How do you grip a small patch of hydrophobic side chains when it is interrupted by a serine and exposed backbone, and ringed by acidic residues? A binder has to cover the greasy part while leaving the polar groups with either a partner or access to water. That is the problem at this site on a bacterial carrier domain-containing protein, and the candidate is a 65-residue helical minibinder. All the structures and binding effects here come from computation, not from measurement.

Target sequence: MQVTALDIPAQIRTYITHNLLFGDESLIYSDEDSFLERGIVDSLGVIELVTFLEAQFGISVADHELIPENFDSVKNLAEYVARKLETATLAEAPRSSFDLGEAYAGP

Starting binder: SERAAAEYMALAMVQGFPEEERRAKELIRRGDYEALFRFIRENFGGEEYREAFERFERIYRRLMQ

Predicted starting complex, target first:
């Protein structure tokens, strides 16, 4: 339950290492390493990250949020996800948002 | 901002292509986002990059509004 927020950087690092770097942990030296400067992620990798973040954490990534301050390092991604989860939890759980009919629209 | 997102996506799309990276960086430095869009479309508008290019195109169109 509370594990998700505390483990966000680890989940992101694991995904990137295994799925974008094919297990090569040497390519991410620290959570602060710039993905663009290190040549780790290109546009296809950005799209895969968006898909992963949305599926894994249940957030929605808007186009204008695809900026280096949010996406260019493990640290940036983790902080972005944490902000989105906190905001989404407060915003998406109002009393009226789950009124009749909408609860059955699926995910 | 739309500008920052357009620049980021363009730099991500040219990642690994030194000549295209140099050109994109020059266009970003000059603030010529119309030329940047045309350049990215010409080189990365194909099926291989469809979703990435579609996001870039949406960001660009909002920037130019």
């Amino acid at each position: 339950m509370q594990v998700t927020a505390l483990d966000i950087p680890a989940q992101i690092r694991t995904y990137i290492t295994h799925n974008l770097l094919f297990g090569d942990e040497s390519l991410i030296y620290s959570d602060e390493d710039s993905f663009l400067e290190r040549g780790i992620v290109d546009s296809l990798g950005v799209i895969e990250l968006v898909t992963f973040l949305e599926a894994q954490f249940g957030i929605s990534v808007a186009d204008h949020e695809l900026i280096p301050e949010n996406f260019d390092s493990v640290k940036n991604l983790a902080e972005y996800v944490a902000r989105k989860l906190e905001t989404a939890t407060l915003a998406e759980a109002p009393r009226s948002s789950f009124d009749l009919g909408e609860a059955y629209a699926g995910p | 901002s739309e500008r920052a997102a357009a620049e980021y996506m363009a730099l991500a799309m040219v990642q690994g292509f030194p000549e295209e990276e140099r050109r994109a960086k020059e266009l970003i430095r000059r603030g010529d986002y119309e030329a940047l869009f045309r350049f990215i479309r010409e080189n990365f508008g194909g099926e291989e990059y469809r979703e990435a290019f579609e996001r870039f195109e949406r960001i660009y169109r909002r920037l130019m509004q």

On the binder's first helix, Tyr8 lies against target Leu36, Val46, Leu66, Ile67, Pro68, Phe71 and Asp72, while Ala12 makes a backbone-to-backbone hydrogen bond with target Ser43. On its fourth helix, Arg55 and Arg58 form salt bridges with target Asp63. Substitutions always refer to the binder, and each variant is compared with the template, meaning the best design so far.

E2Y/L11S ranks far worse than the starting design. In the first helix, binder Glu2 only grazes target His64, whereas Leu11 rests on target Leu36. The variant cannot be placed reliably on the target, so lost hydrophobic cover at position 11 is only a possible cause.

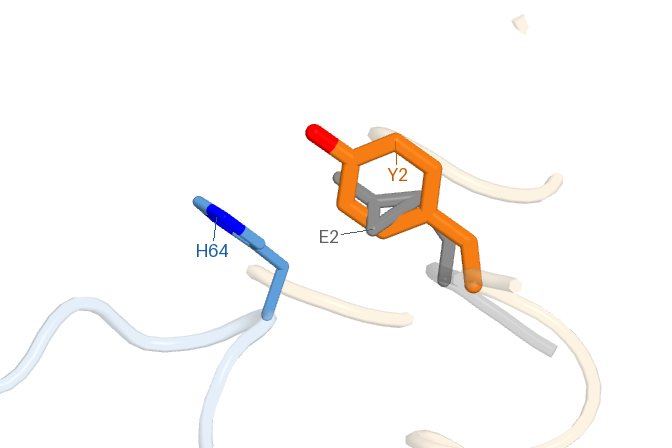
E2Y laid onto the template's pose near target His64, with the old side chain gray, the new one orange and target residues blue. Only one of the repeated predictions is pictured each time, with dashes for its possible hydrogen bonds; the text follows the consensus of the predictions, so the two can differ.

Y8H/A12S/E48I/A52V also ranks far worse, with no dependable binding mode. It puts a smaller, more polar ring in place of binder Tyr8 and enlarges two alanines that sit against target Ser43. Binder Glu48, in a loop, hardly reaches target Leu44. Poorer packing and crowding are both plausible, but cannot be separated.

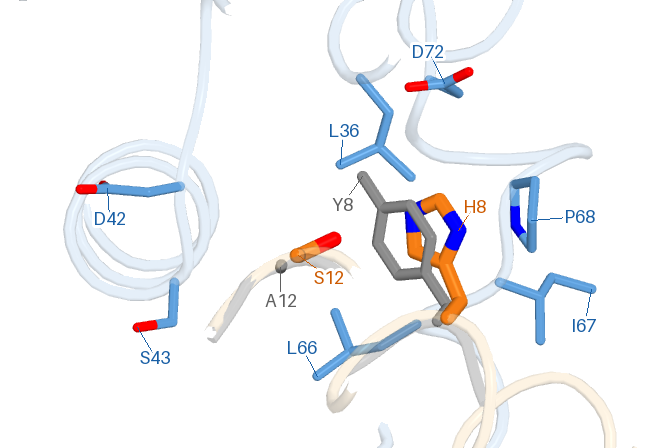
Y8H and A12S laid onto the template's pose, with target Leu36, Asp42, Ser43 and Pro68.

A5S/Y8F/M13F ranks better and becomes the template. Where binder Ala5 simply touches target His64, Ser5 hydrogen-bonds to the backbone of target Asp63, His64 and Leu66. Binder Phe8 keeps all the tyrosine's hydrophobic partners, perhaps sparing the cost of burying a hydroxyl, and Phe13 lies on target Ser43 as the methionine does. All three first-helix substitutions carry forward, with no way to credit just one.

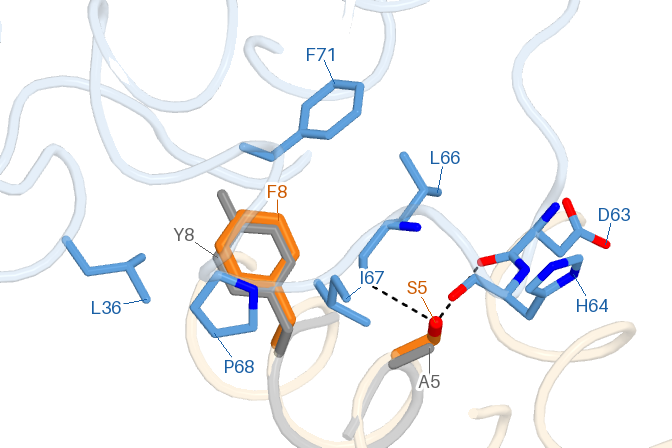
Y8F and A5S among target Leu36, Asp63, His64, Leu66 and Phe71.

With F8W/A52K, the design ranks far worse. Binder Phe8 occupies the hydrophobic patch, and Ala52, in the fourth helix, fits against target Ser43 and Ile47. Both replacements are bulkier and one is charged, which suggests a poor fit, though there is no trustworthy pose to confirm it.

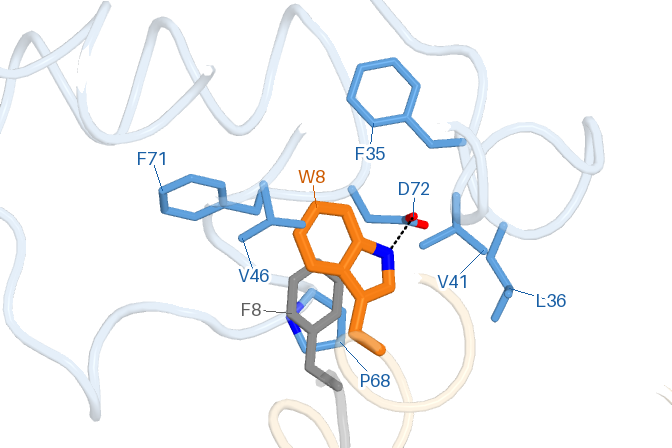
F8W with target Leu36, Val46, Pro68, Phe71 and Asp72.

F8I/L11M/A12K/Y49W likewise ranks far worse, and its placement is uncertain. The substitutions remove the central aromatic ring, put a long cation where binder Ala12 approaches target Asp42 and Ser43, and alter the side chains facing target Leu36 and Leu44. The first two seem the likeliest trouble on chemical grounds.

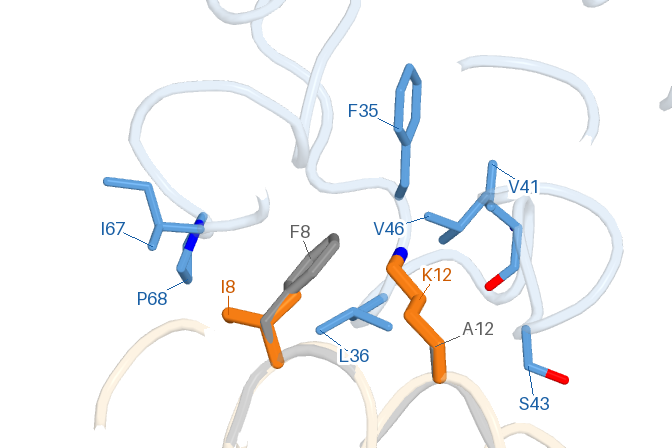
F8I and A12K laid onto the template's pose, near target Leu36, Ser43, Val46 and Pro68.

S1G/L11Y/F13Y/Q15N ranks far worse. Binder Asn15, in the loop after the first helix, gains hydrogen bonds to the backbone of target Leu36 and Val41, replacing the glutamine's packing against target Gly39 and Asp42. Binder Tyr11 retains little of the leucine's contact with target Leu36, while positions 1 and 13 keep their partners. New hydrogen bonds need not pay for lost packing, since the groups involved must first give up water.

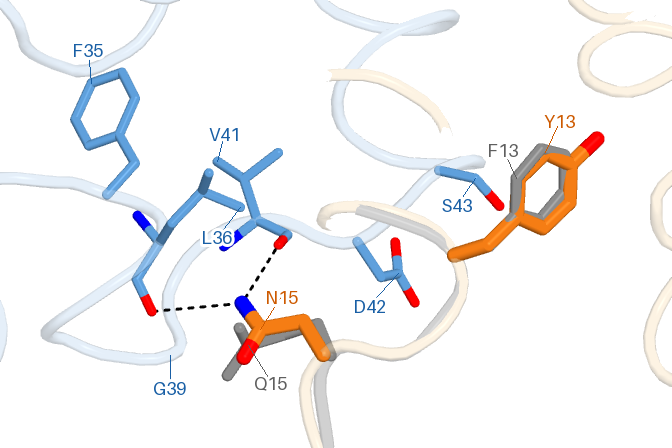
Q15N and F13Y beside target Leu36, Gly39, Val41, Asp42 and Ser43.

The pair F8Q/F13W ranks far worse and yields no convincing complex. Glutamine offers a polar amide to the nonpolar surface that binder Phe8 covers, a likely mismatch. The larger ring next to target Ser43 may contribute too.

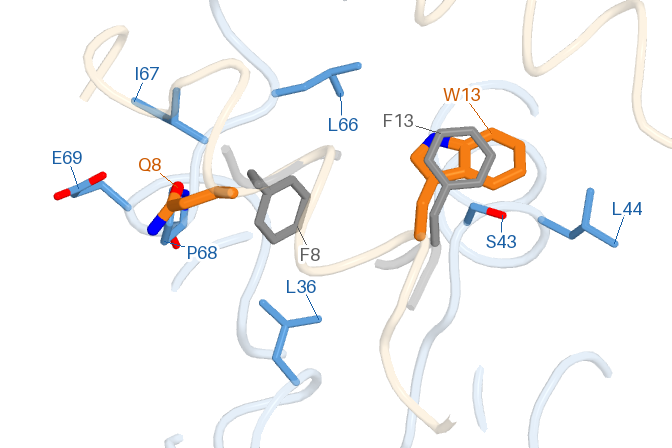
F8Q and F13W laid onto the template's pose, with target Leu36, Ser43, Leu66 and Pro68.

M9F/F13M/E20R ranks worse. In the first helix, binder Met9 touches target Val46, and Phe9 extends that to target Ser43 and Ile47. Meanwhile binder Ala52 loses its contact with target Ser43, so the ring may be displacing a neighbor. Binder Met13 still meets that serine, and position 20, in the second helix, has no lasting target contact with either charge.

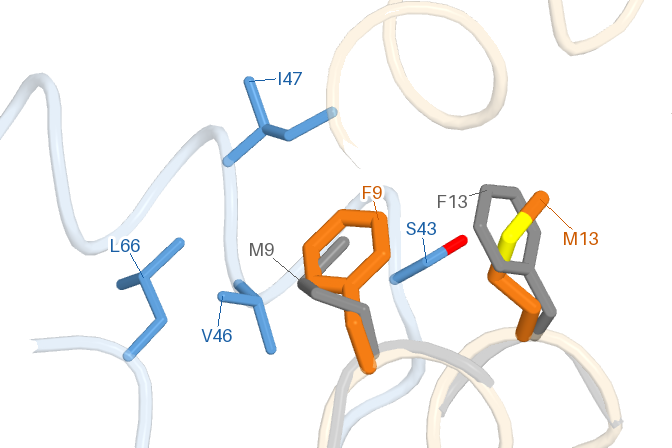
M9F and F13M against target Ser43, Val46, Ile47 and Leu66.

S5A/M9L/F17Y ranks about the same, so the template stays. Binder Ala5 gives up the serine's hydrogen bonds for simple contact with target His64, position 9 shifts from target Val46 to Leu66, and loop position 17 stays out of the interface. Unless another substitution compensates, those hydrogen bonds are worth less than they look.

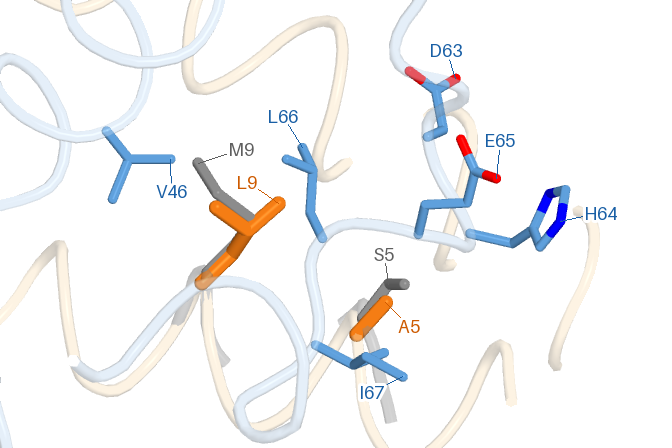
S5A and M9L near target Val46, Asp63, His64 and Leu66.

L11R/G31E ranks better, and both substitutions join the template. Binder Arg11 lies against target Leu36 as the leucine does, presumably using its aliphatic stem, while loop position 31 makes no steady contact before or after. A cation may suit this acidic target, but the contacts themselves do not explain the gain.

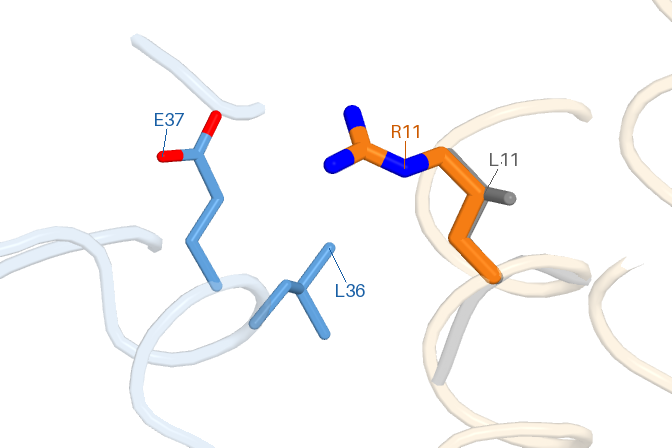
L11R beside target Leu36 and Glu37.

For E2D/F8W, the ranking is worse. Either acid at binder position 2 only brushes target His64. Binder Trp8 keeps most of the phenylalanine's partners and adds a hydrogen bond to target Asp72, but loses target Ile67. The patch can evidently accommodate an indole in the model, though probably less comfortably than a phenyl ring.

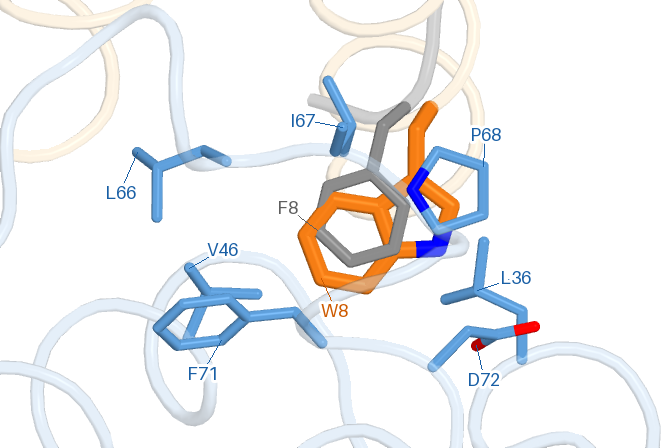
F8W among target Leu36, Val46, Ile67, Phe71 and Asp72.

F8K/R11K/E48R/R58Q ranks far worse, with no reliable docked arrangement. It places a charge at the hydrophobic center and removes the cation that binder Arg58 offers target Asp63. Either looks more damaging than the conservative swap beside target Leu36 or the charge reversal near target Leu44.

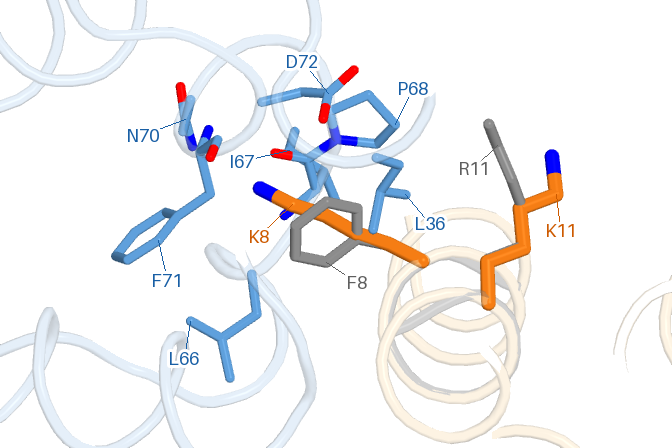
F8K and R11K laid onto the template's pose, with target Leu36, Leu66, Phe71 and Asp72.

F13Y/R55I ranks far worse as well. Binder Arg55 makes both a salt bridge with target Asp63 and a hydrogen bond to the backbone of target Val61. Isoleucine can do neither and settles on target Ile47, which binder Glu51 stops touching. That loss is an appealing explanation, but binder Tyr13, still on target Ser43, may share the blame.

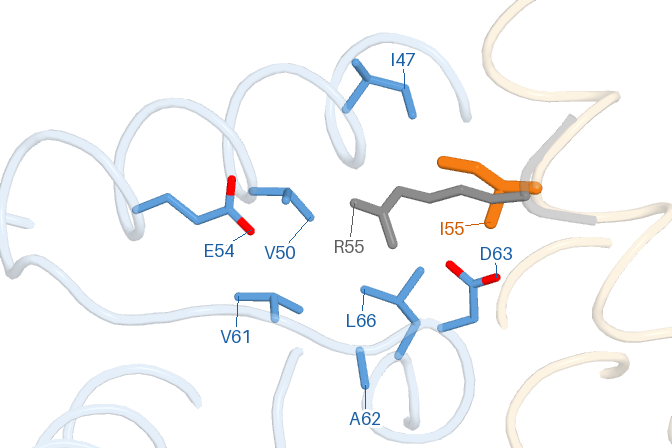
R55I with target Ile47, Val61 and Asp63.

A6F/K25E/G46S/R62E ranks better, and all four carry forward. These positions lie in the first helix, second helix, a loop and the fourth helix, and none contacts the target steadily in either form. Elsewhere, binder Gln15 gains contact with target Leu36 as binder Arg11 eases away, and binder Ser5 trades hydrogen bonds to target His64 and Leu66 for packing against the histidine. The cause is unclear, and may be an indirect effect on the binder's own fold.

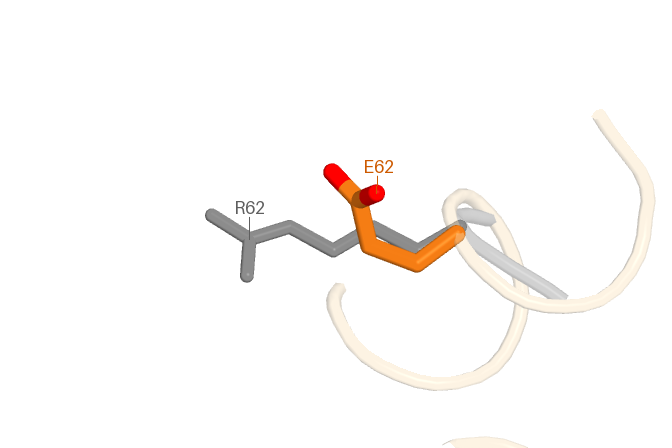
R62E, with no target residue near enough to draw.

Against this new template, F8Y/F13S/I59N ranks far worse. Binder Tyr8 has the same partners as the phenylalanine, and Asn59, in the fourth helix, still touches target Asp63, but binder Ser13 scarcely reaches target Ser43. Binder Met9 and Ala12 pick up contacts with target Ser43 and Asp42 respectively, while binder Gln15 lets go of target Leu36. All three substitutions add polarity, which plausibly makes the interface costlier to bury.

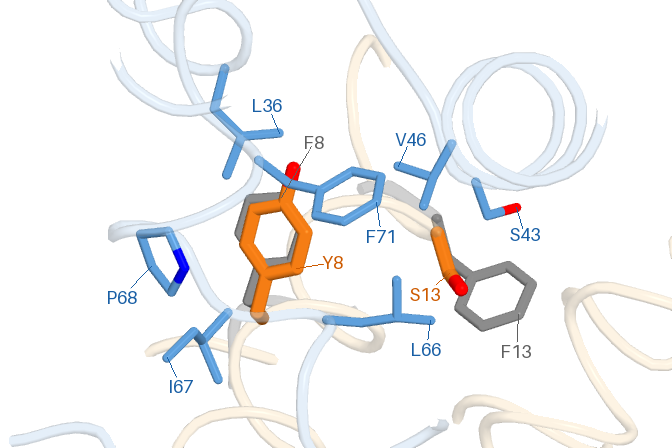
F8Y and F13S with target Leu36, Ser43, Val46 and Phe71.

F8Y/R11L, which restores two starting residues, ranks far worse. Binder Tyr8 now hydrogen-bonds to the backbone of target Phe71 but loses target Val46 and Leu66, as though the hydroxyl draws the ring off part of the patch. Position 11 only skims target Leu36 either way, and binder Ser5 regains its hydrogen bonds without rescuing the variant.

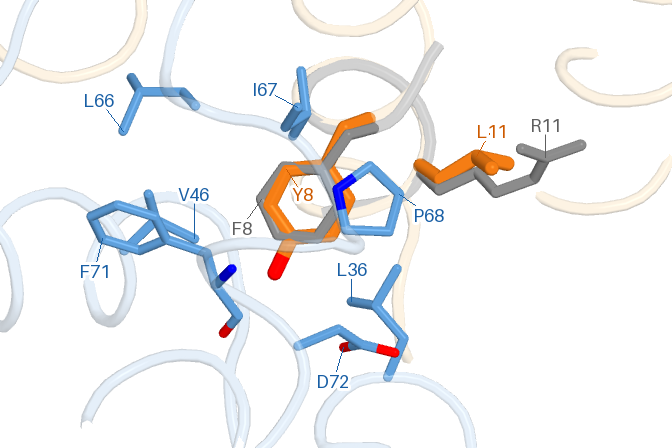
F8Y and R11L near target Leu36, Val46, Leu66 and Phe71.

F13Y/Q15D/A52F ranks far worse. Binder Asp15 keeps target Leu36 but loses target Gly39 and Asp42, possibly through repulsion between the acids. Binder Tyr13 stays on target Ser43, and binder Phe52 adds target Val46 to the alanine's contacts, while binder Met9 loses that valine and binder Phe8 loses target Asp72. A new salt bridge from binder Arg55 to target Glu54 and hydrogen bonds from binder Ser5 do not make up the difference.

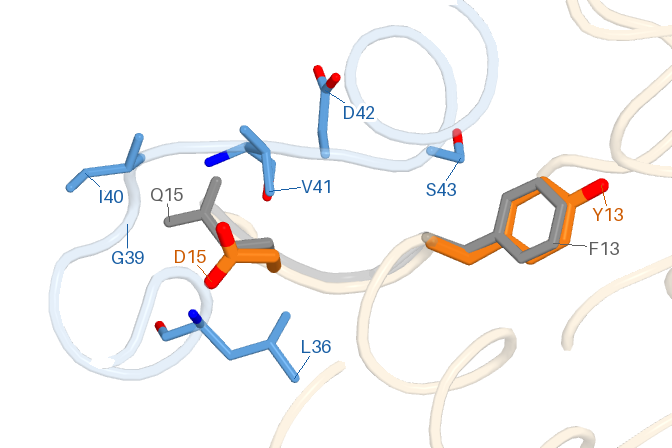
Q15D and F13Y beside target Leu36, Gly39, Asp42 and Ser43.

With A12E/E48Q, the ranking is far worse. Binder Glu12 keeps the backbone hydrogen bond to target Ser43 and touches more than alanine does, adding target Leu36, Asp42 and Val46, but it brings a negative charge close to target Asp72. Binder Phe8 loses that aspartate, and binder Met9 loses target Val46 and Leu66. Since position 48 remains at the fringe near target Leu44, repulsion and crowding at position 12 are the likelier causes.

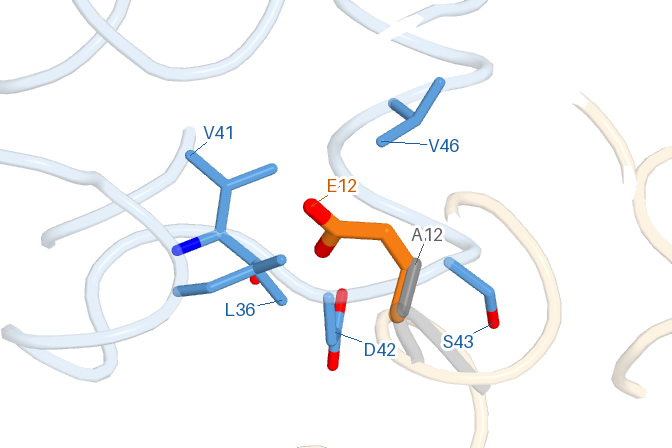
A12E among target Leu36, Val41, Asp42, Ser43 and Val46.

The best design overall is therefore A5S/A6F/Y8F/L11R/M13F/K25E/G31E/G46S/R62E. It ranks far better than the start, and its interface is predicted with confidence.

Final binder: SERASFEFMARAFVQGFPEEERRAEELIRREDYEALFRFIRENFGSEEYREAFERFERIYRELMQ

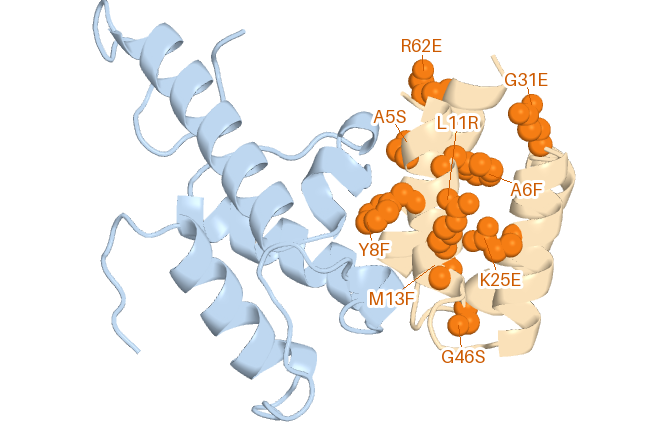
The whole final complex, with the target pale blue, the binder pale orange and side chains that differ from the start as orange spheres.

What the predictions favor is a phenylalanine at binder position 8, covering target Leu36, Val46, Leu66, Ile67, Pro68 and Phe71, with binder Ala4 and a flexible aliphatic residue such as Met9 alongside. Around target Ser43, they favor small side chains at binder positions 12 and 52, leaving room for the backbone hydrogen bond from position 12, and phenylalanine at 13. At the edges, neutral binder Gln15 spans target Leu36, Gly39 and Asp42, while binder Arg55 and Arg58 pair with target Asp63, supported by binder Ile59. Arginine at binder position 11 accompanies better rankings, though its role is uncertain.

The predictions disfavor variants with polar, charged or oversized residues at binder position 8, bulk at 12 or 52, hydroxyls at 13, acids facing the target's acidic rim, or loss of either arginine at target Asp63. These substitutions all come in combinations, so treat them as recurring patterns rather than isolated effects. Extra hydrogen bonds are a poor guide here: several variants gain them while disturbing the existing packing, and rank worse.